# Mutating a nanobody against a bacterial zinc finger protein

The target is a bacterial zinc finger Ogr/Delta-type domain-containing protein.

Target sequence: MLEEQTICSDDVTICPHCNQRMKKWRVPDFSTWSADYFYVCFNDSCPYFVKGWEHMEKTMQQHTSYRHHYDPSRGVCGPLPVYSKTALRGDIIEE

Starting nanobody (both chains numbered sequentially): QVQLVESGGGLAKPGGSLRLSCVATGTVSNILGMGWYRQAPGKDRELVAEISFSGRTIYADSVKGRFTISRDDAKNAVYLQMSDLKSEDTAVYYCNILLLLPSPSLPKVAVYWGQGTRVTVSS

Here is the predicted structure of the unmutated complex.
Amino acid sequence: MLEEQTICSDDVTICPHCNQRMKKWRVPDFSTWSADYFYVCFNDSCPYFVKGWEHMEKTMQQHTSYRHHYDPSRGVCGPLPVYSKTALRGDIIEE
Amino acid sequence: QVQLVESGGGLAKPGGSLRLSCVATGTVSNILGMGWYRQAPGKDRELVAEISFSGRTIYADSVKGRFTISRDDAKNAVYLQMSDLKSEDTAVYYCNILLLLPSPSLPKVAVYWGQGTRVTVSS
């Protein structure tokens, strides 16, 4: 079961695992979250994402991984599940 | 429980067209996205196209301008219109669906895949 908690970085817009700036990702209106967007690490070389594939395979027998995210409405960081490198990228908010 | 059924694969000549369909049945709600992937023999599965909950699309560079993804929310269906087909497009095509699950804390999703439909492009 994916229950890994992550500690938010000092600058919550920076991924603590790869030190790259994260992107805003649009949260769907049908969700139960009040945030309009999350910050999400879409760095395909991020150690958290890269190691996540093997971790999910070994622990959950799933061909998935996860990306680090920050929810600004709740102040919570943690995994956001993904099934591919392209998952969720369609709703990245470009700045 | 969700099941995906692909259809529309087959044999085509170069320059020809095919339209793939994928219908999701079962407990389908809160769709984050739907997509098409393909796998040729001896190669890794690769993205072809995805369409998000807001209707935004992503295409592989190899199919841009030739393929169009669309969805029908009433039928929980996703389509891939393939035009100007090339031999390099020969593969088994899989659809998928990404659902947002109820969760009080961290995001939780479910991913379902179809069994695939074969597309062969040859002269």
């Amino acid at each position: 079961m994916l229950e890994e908690q992550t500690i938010c970085s000092d600058d919550v817009t920076i991924c603590p695992h790869c030190n790259q700036r994260m992107k805003k990702w649009r949260v769907p209106d049908f969700s139960t979250w009040s945030a309009d967007y999350f910050y999400v690490c879409f760095n395909d070389s991020c150690p958290y994402f890269v190691k996540g594939w093997e971790h999910m395979e070994k622990t959950m027998q799933q061909h998935t991984s996860y990306r680090h995210h920050y929810d600004p409405s709740r102040g919570v960081c943690g995994p956001l599940p993904v099934y591919s490198k392209t998952a969720l990228r369609g709703d990245i908010i470009e700045e | 429980q969700v099941q995906l059924v692909e259809s529309g694969g087959g044999l085509a000549k170069p320059g020809g067209s095919l339209r793939l369909s994928c219908v999701a049945t079962g407990t389908v709600s809160n769709i984050l996205g739907m997509g098409w992937y393909r796998q040729a023999p001896g190669k890794d599965r690769e993205l072809v196209a995805e369409i998000s909950f807001s209707g935004r699309t992503i295409y592989a560079d190899s199919v841009k301008g030739r393929f169009t993804i669309s969805r029908d929310d009433a039928k929980n269906a996703v389509y891939l219109q393939m035009s100007d087909l090339k031999s390099e497009d020969t593969a088994v095509y899989y659809c998928n669906i990404l659902l947002l699950l109820p969760s009080p804390s961290l995001p939780k999703v479910a991913v379902y895949w179809g069994q695939g439909t074969r597309v062969t492009v040859s002269s």

All structures and effects here come from computational prediction, with no measurement of binding.

## Step 1: N30G

What is the expected effect of N30G on binding?

Prediction: Essentially none. In the nanobody's CDR1, Asn30 rests against the target's Phe30, which glycine only grazes. That contact seems dispensable, and the starting design remains the current lead.

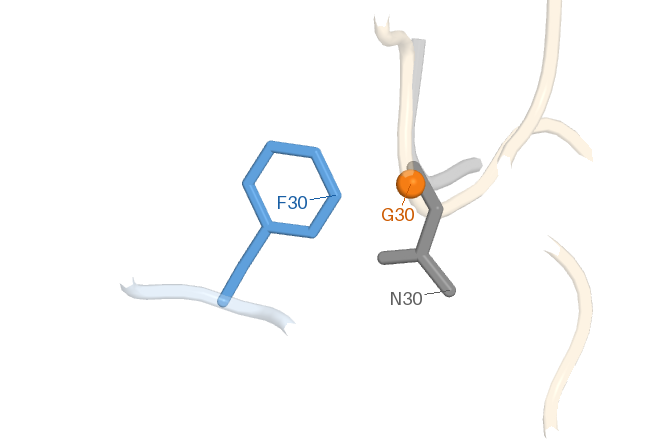
N30G beside target Phe30, with the old side chain gray, the new one orange and the target blue. Dashes in these pictures mark polar contacts in a single prediction; the text goes by what most predictions agree on, which may be fewer bonds.

## Step 2: S52N

Is S52N worth pursuing for binding?

Prediction: No, it binds worse. Ser52 in CDR2 lies against the target's Gly90 and hydrogen-bonds to its Asp91. Asparagine can form hydrogen bonds too, but may be too large here. The variant has no reliable pose, so this explanation is tentative.

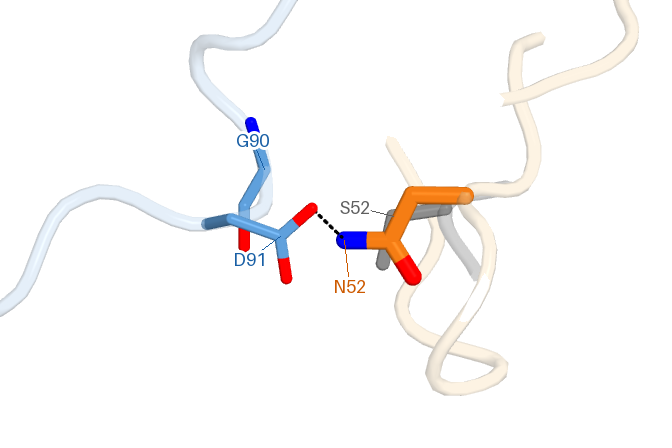
S52N with target Gly90 and Asp91.

## Step 3: I31K

What does I31K do to the strength of the complex?

Prediction: Nothing notable. Isoleucine and lysine at this CDR1 position both merely brush the target's Phe30, which probably explains why a charge is tolerated. The current lead stays.

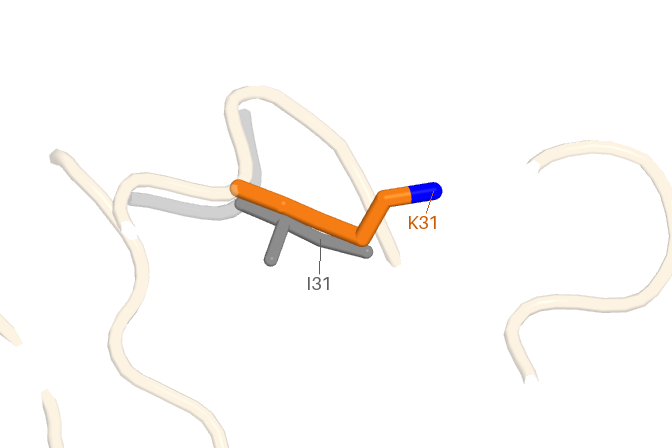
I31K, with no target residue near enough to draw.

## Step 4: S52Y/L106H

How is S52Y/L106H expected to affect binding?

Prediction: It diminishes binding sharply. A bulky ring replaces Ser52, while a more polar histidine replaces CDR3's Leu106, which sits against the target's Pro79. Crowding at 52 would fit step 2, but the pose is uncertain and either mutation could be responsible.

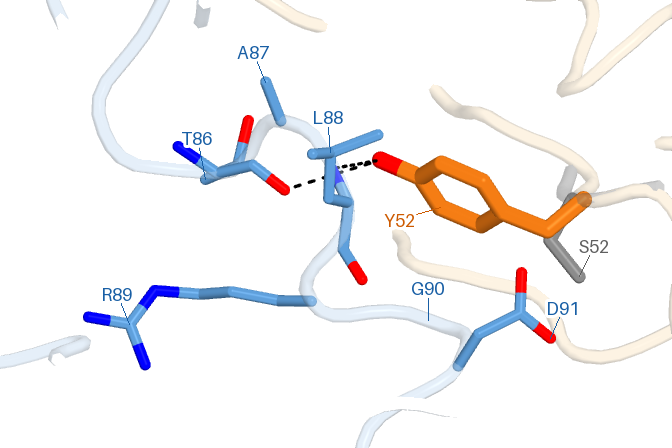
S52Y with the target loop from Thr86 to Asp91.

## Step 5: L98Y/P104S

Is L98Y/P104S worth pursuing?

Prediction: Yes, it binds better. In CDR3, Leu98 packs only against the target's Tyr83. Tyrosine keeps that contact, reaches the target's Leu88 and hydrogen-bonds to the backbone of its Pro81. Ser104 retains proline's backbone hydrogen bond to the target's Arg74. The new contacts point toward Tyr98, though this pair cannot separate the contributions. Both mutations enter the current lead.

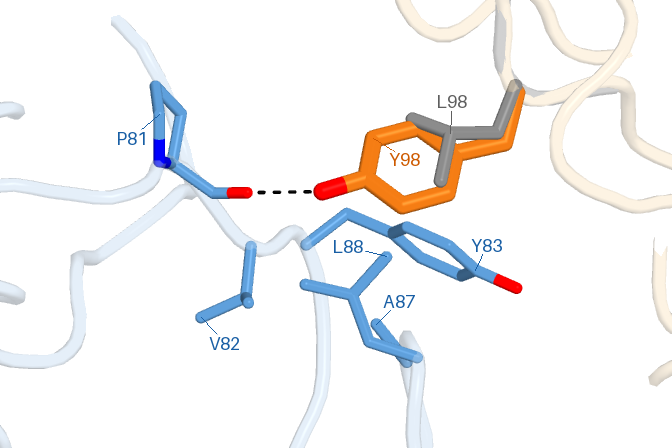
L98Y with target Pro81, Tyr83 and Leu88.

## Step 6: R56L/P107R

What does R56L/P107R do to the complex?

Prediction: It weakens it. In CDR2, Leu56 still touches the target's Gly90 but loses arginine's hydrogen bond to that backbone. In CDR3, Arg107 keeps proline's packing on the target's Trp33, His69 and Leu80, adding a hydrogen bond to His69 and a salt bridge to Asp71. However, it also approaches the target's positive Arg74, and the nanobody's Ser105 loses its backbone bond to that residue. These costs may outweigh the gains.

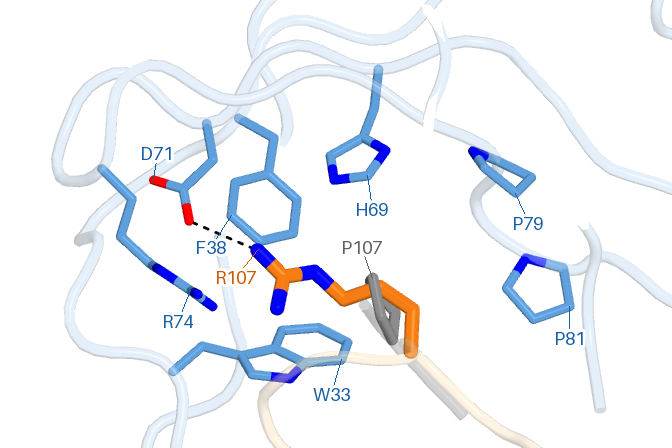
P107R with target Trp33, His69, Asp71 and Arg74.

## Step 7: Y98E/K108E

What effect on binding should we expect from Y98E/K108E?

Prediction: A large loss. Glu98 gives up tyrosine's hydrogen bond and its packing on the target's Tyr83 and Leu88. CDR3 position 108 barely reaches the target before or after. A carboxylate probably suits the largely nonpolar site around 98 poorly, although both mutations may contribute.

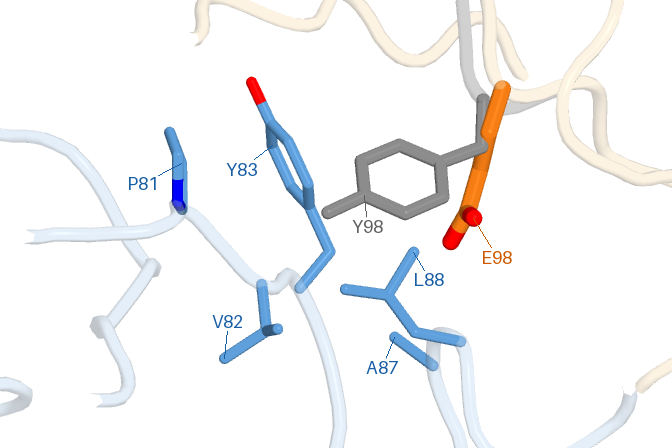
Y98E with target Pro81, Tyr83 and Leu88.

## Step 8: L32M/I58Y

Is L32M/I58Y a variant to pursue?

Prediction: No, it binds worse. Met32 in CDR1 keeps leucine's contacts with the target's Trp25, Pro28 and Phe30. In CDR2, Tyr58 loses isoleucine's packing on the target's Arg89, and the nanobody's Glu50 loses its hydrogen bond to the target's Thr86. The larger ring may unsettle CDR2, but methionine could share the blame.

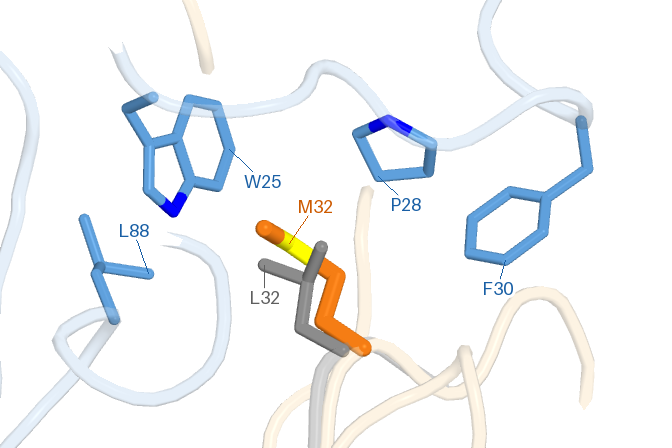
L32M with target Trp25, Pro28, Phe30 and Leu88.

## Step 9: N30G/V109T

What does N30G/V109T do to the strength of the complex?

Prediction: It strengthens it greatly. Gly30 again barely meets the target's Phe30. In CDR3, threonine is close to valine in shape and still packs on the target's Pro81, while the nanobody's Tyr98 gains a hydrogen bond to the backbone of the target's Val82. Since N30G alone was neutral, Thr109 is the likelier cause, perhaps by adjusting how CDR3 sits. Both mutations join the current lead.

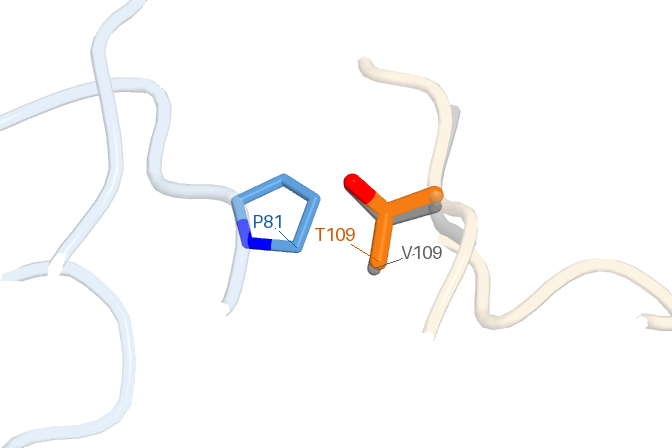
V109T with target Pro81.

## Step 10: Y98L

What is the expected effect of Y98L on binding?

Prediction: Binding falls steeply. Leucine still touches the target's Tyr83 but loses Leu88 and the hydrogen bonds to the Pro81 and Val82 backbone. The nanobody's Thr109 also slips off Pro81. This single mutation isolates the value of Tyr98, which appears to lie in pairing a long aromatic side chain with a hydroxyl.

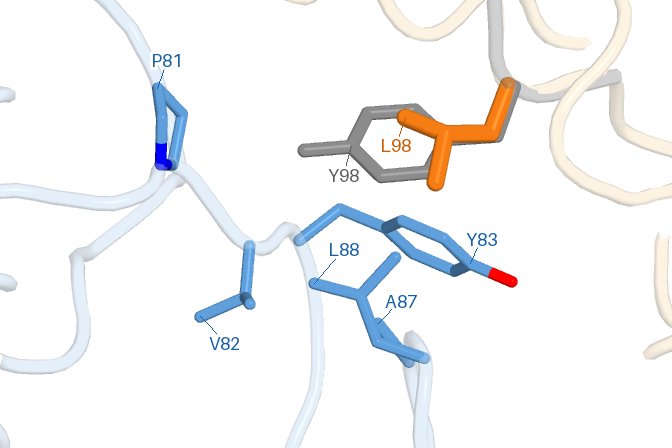
Y98L with target Pro81, Val82, Tyr83 and Leu88.

## Step 11: G30D/Y98E

Is G30D/Y98E worth pursuing for binding?

Prediction: No, it binds far worse. Asp30 restores contact with the target's Phe30, but Glu98 keeps only the target's Tyr83, losing Leu88 and both backbone hydrogen bonds. Given step 10, the missing tyrosine could be explanation enough.

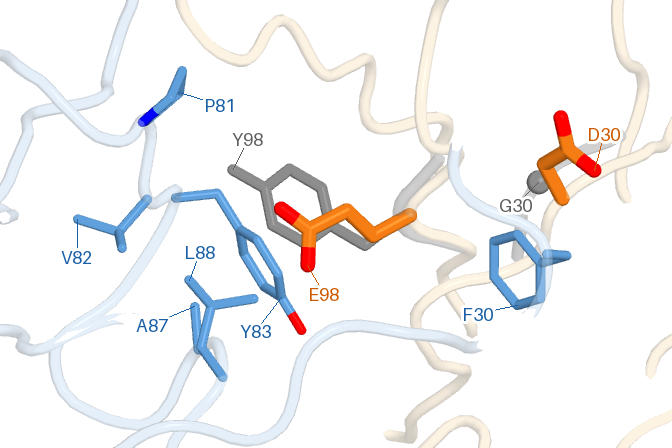
G30D/Y98E with target Phe30, Pro81, Val82, Tyr83 and Leu88.

## Step 12: S52A/T109L

How does S52A/T109L change the strength of the complex?

Prediction: It weakens it markedly. Ala52 fits against the target's Gly90 but has no hydroxyl for its Asp91. Leu109 still contacts the target's Pro81, with a larger, wholly nonpolar side chain. The lost hydrogen bond is the visible cost, but each mutation removes a hydroxyl and either may matter.

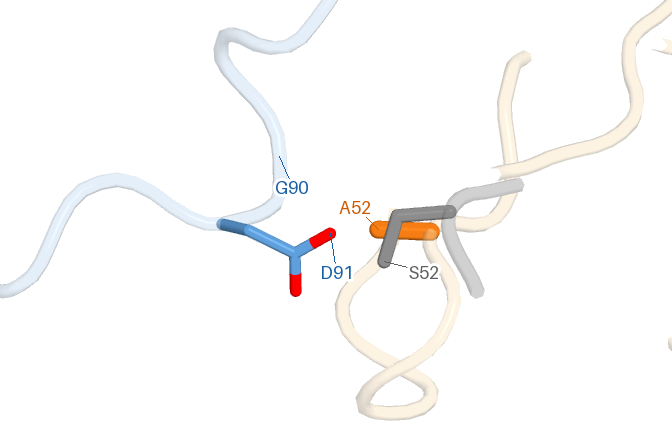
S52A with target Gly90 and Asp91.

## Step 13: L100K

What is L100K expected to do to binding?

Prediction: It diminishes binding severely. Leu100 in CDR3 nestles against the target's Phe30, Ser31 and Trp33. Lysine loses Phe30 and gains a hydrogen bond to the target's Thr32. That bond apparently cannot pay for putting a charge where leucine sat between aromatic residues.

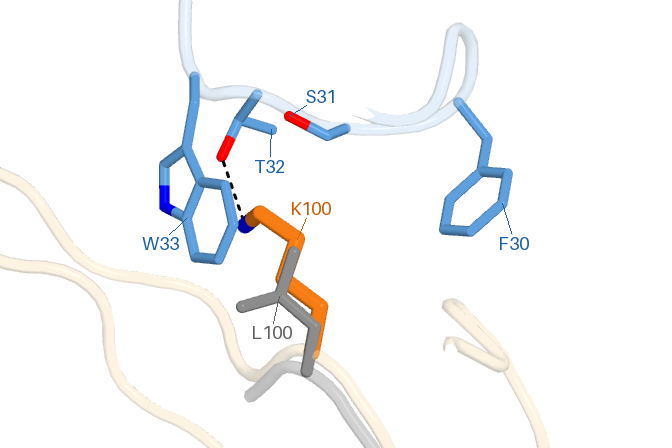
L100K with target Phe30, Ser31, Thr32 and Trp33.

## Step 14: G30I/S105V

Is G30I/S105V worth pursuing?

Prediction: Not for binding, which is about unchanged. Ile30 adds packing on the target's Pro28 and Phe30. In CDR3, Val105 trades a backbone hydrogen bond to the target's Arg74 for contact with its Val76. Meanwhile, the nanobody's Tyr98 loses its bond to the target's Val82. Gains and losses may cancel, and the current lead stays.

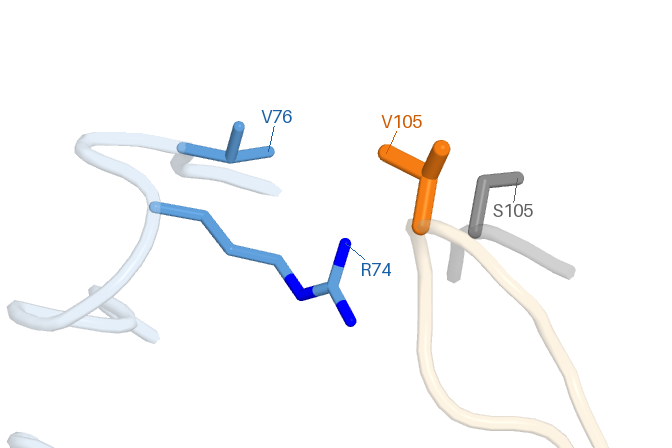
S105V with target Arg74 and Val76.

## Step 15: P102S

What does P102S do to the strength of the complex?

Prediction: It strengthens it. Neither residue at this CDR3 position makes a lasting target contact, so the effect is probably indirect. Removing proline's ring may let the loop settle differently: neighboring Ser103 now packs on the target's Ser31, although Ser105 loses its backbone bond to the target's Arg74. P102S enters the current lead.

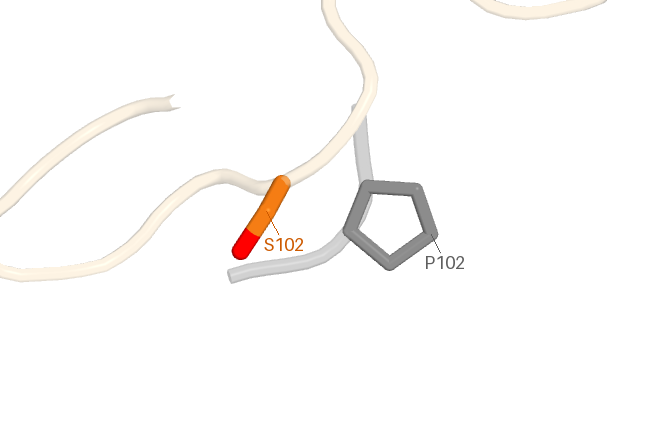
P102S, with no target residue near enough to draw.

## Step 16: G30N

What is the expected effect of G30N on binding?

Prediction: No appreciable change. Asparagine regains its contact with the target's Phe30 without benefit, mirroring step 1. This supports V109T as the main contributor in step 9. The current lead keeps Gly30.

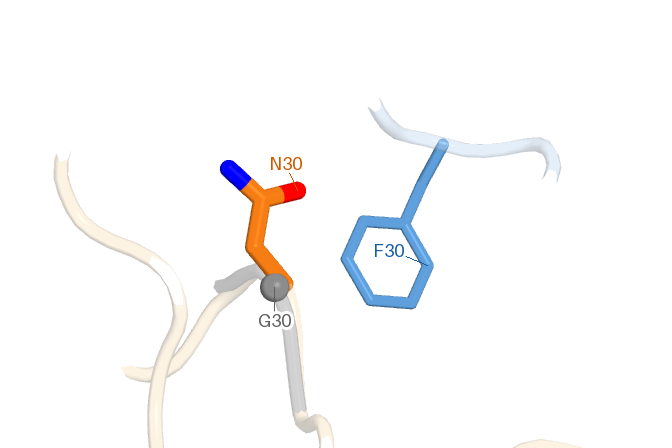
G30N with target Phe30.

## Step 17: G30N/Y98L

Is G30N/Y98L worth pursuing for binding?

Prediction: No, it binds worse. Asn30 touches the target's Phe30, while Leu98 again loses the target's Leu88 and the bonds to its Pro81 and Val82. Since G30N alone was neutral, the loss most likely comes from position 98.

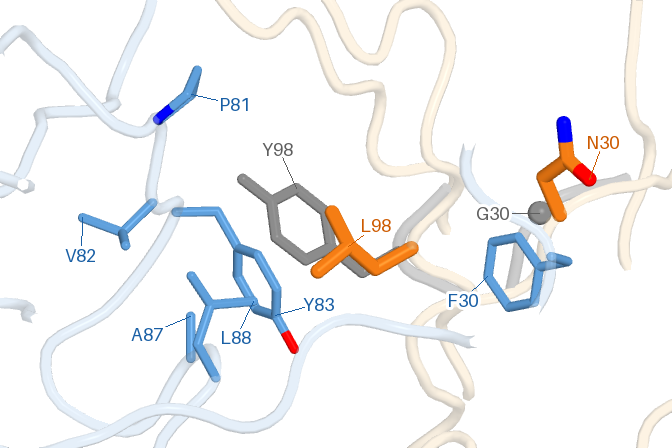
G30N/Y98L with target Phe30, Pro81, Val82, Tyr83 and Leu88.

## Step 18: Y98G/S103G

What does Y98G/S103G do to the complex?

Prediction: It weakens it greatly. Gly98 scarcely reaches the target's Tyr83, which also loses packing from the nanobody's Tyr37 and hydrogen bonds from its Glu50 and Asn96. Ser103 packs on the target's Ser31 and Trp33 and hydrogen-bonds to its Thr32, whereas Gly103 has only a backbone bond to Trp33. Two patches suffer together, so their shares are unknown.

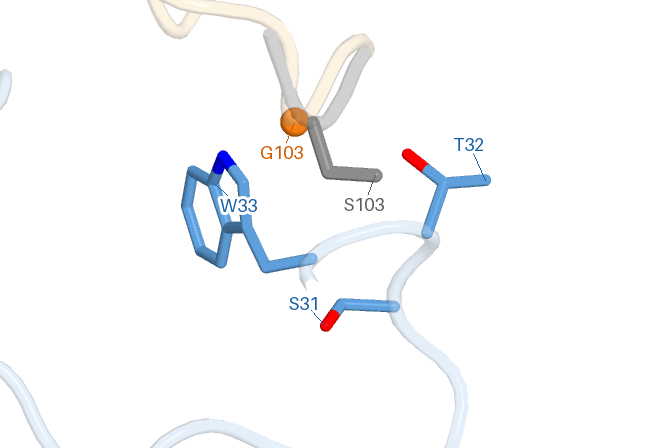
S103G with target Ser31, Thr32 and Trp33.

## Step 19: S103L/P107Y

How is S103L/P107Y expected to affect binding?

Prediction: It diminishes binding sharply. Leu103 keeps backbone hydrogen bonds to the target's Thr32 but lacks serine's hydroxyl, and it shifts from the target's Ser31 and Trp33 to its Phe30. Tyr107 leaves proline's place on the target's Trp33 and Leu80 for its Leu2 and Glu4. Either larger side chain may be displacing CDR3.

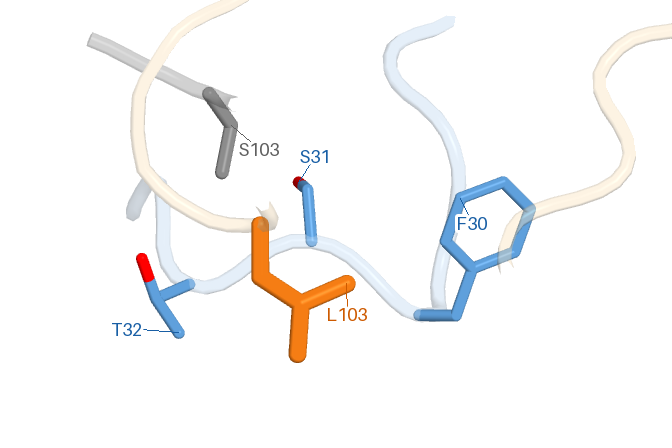
S103L with target Phe30, Ser31 and Thr32, the old nanobody overlaid on the new pose.

## What the predictions favor

The best design is the lead from step 15, carrying N30G/L98Y/P102S/P104S/V109T. It has a confidently modelled interface and is predicted to bind far better than the starting nanobody.

Final sequence: QVQLVESGGGLAKPGGSLRLSCVATGTVSGILGMGWYRQAPGKDRELVAEISFSGRTIYADSVKGRFTISRDDAKNAVYLQMSDLKSEDTAVYYCNIYLLLSSSSLPKTAVYWGQGTRVTVSS

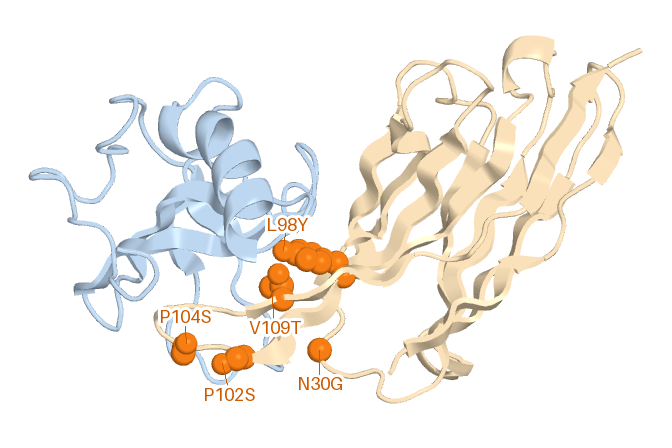
The final complex, with the target pale blue, the nanobody pale orange and the mutated side chains as orange spheres.

The clearest preference is for tyrosine at nanobody position 98, packing on the target's Tyr83 and Leu88 and hydrogen-bonding to the backbone of its Pro81 and Val82. The nanobody's Tyr37, Glu50, Asn96, Val111 and Trp113 also surround Tyr83, though none was varied. Nearby, threonine appears to suit position 109 against the target's Pro81.

At the target's Phe30 and Trp33, the predictions favor hydrophobic leucine at nanobody position 100. The target's Gly90 and Asp91 seem to want a small hydrogen-bonding side chain, serine, at 52. Serine is also preferred to proline at 102, probably through loop shape. Ser103, Pro107, Arg56 and Ile58 are worth keeping in the nanobody, though each was changed only alongside another mutation.

Nanobody positions 30 and 31 look tolerant. The predictions argue against replacing its Tyr98, putting lysine at 100 or enlarging 52, and against assuming that an added hydrogen bond or salt bridge makes a better design.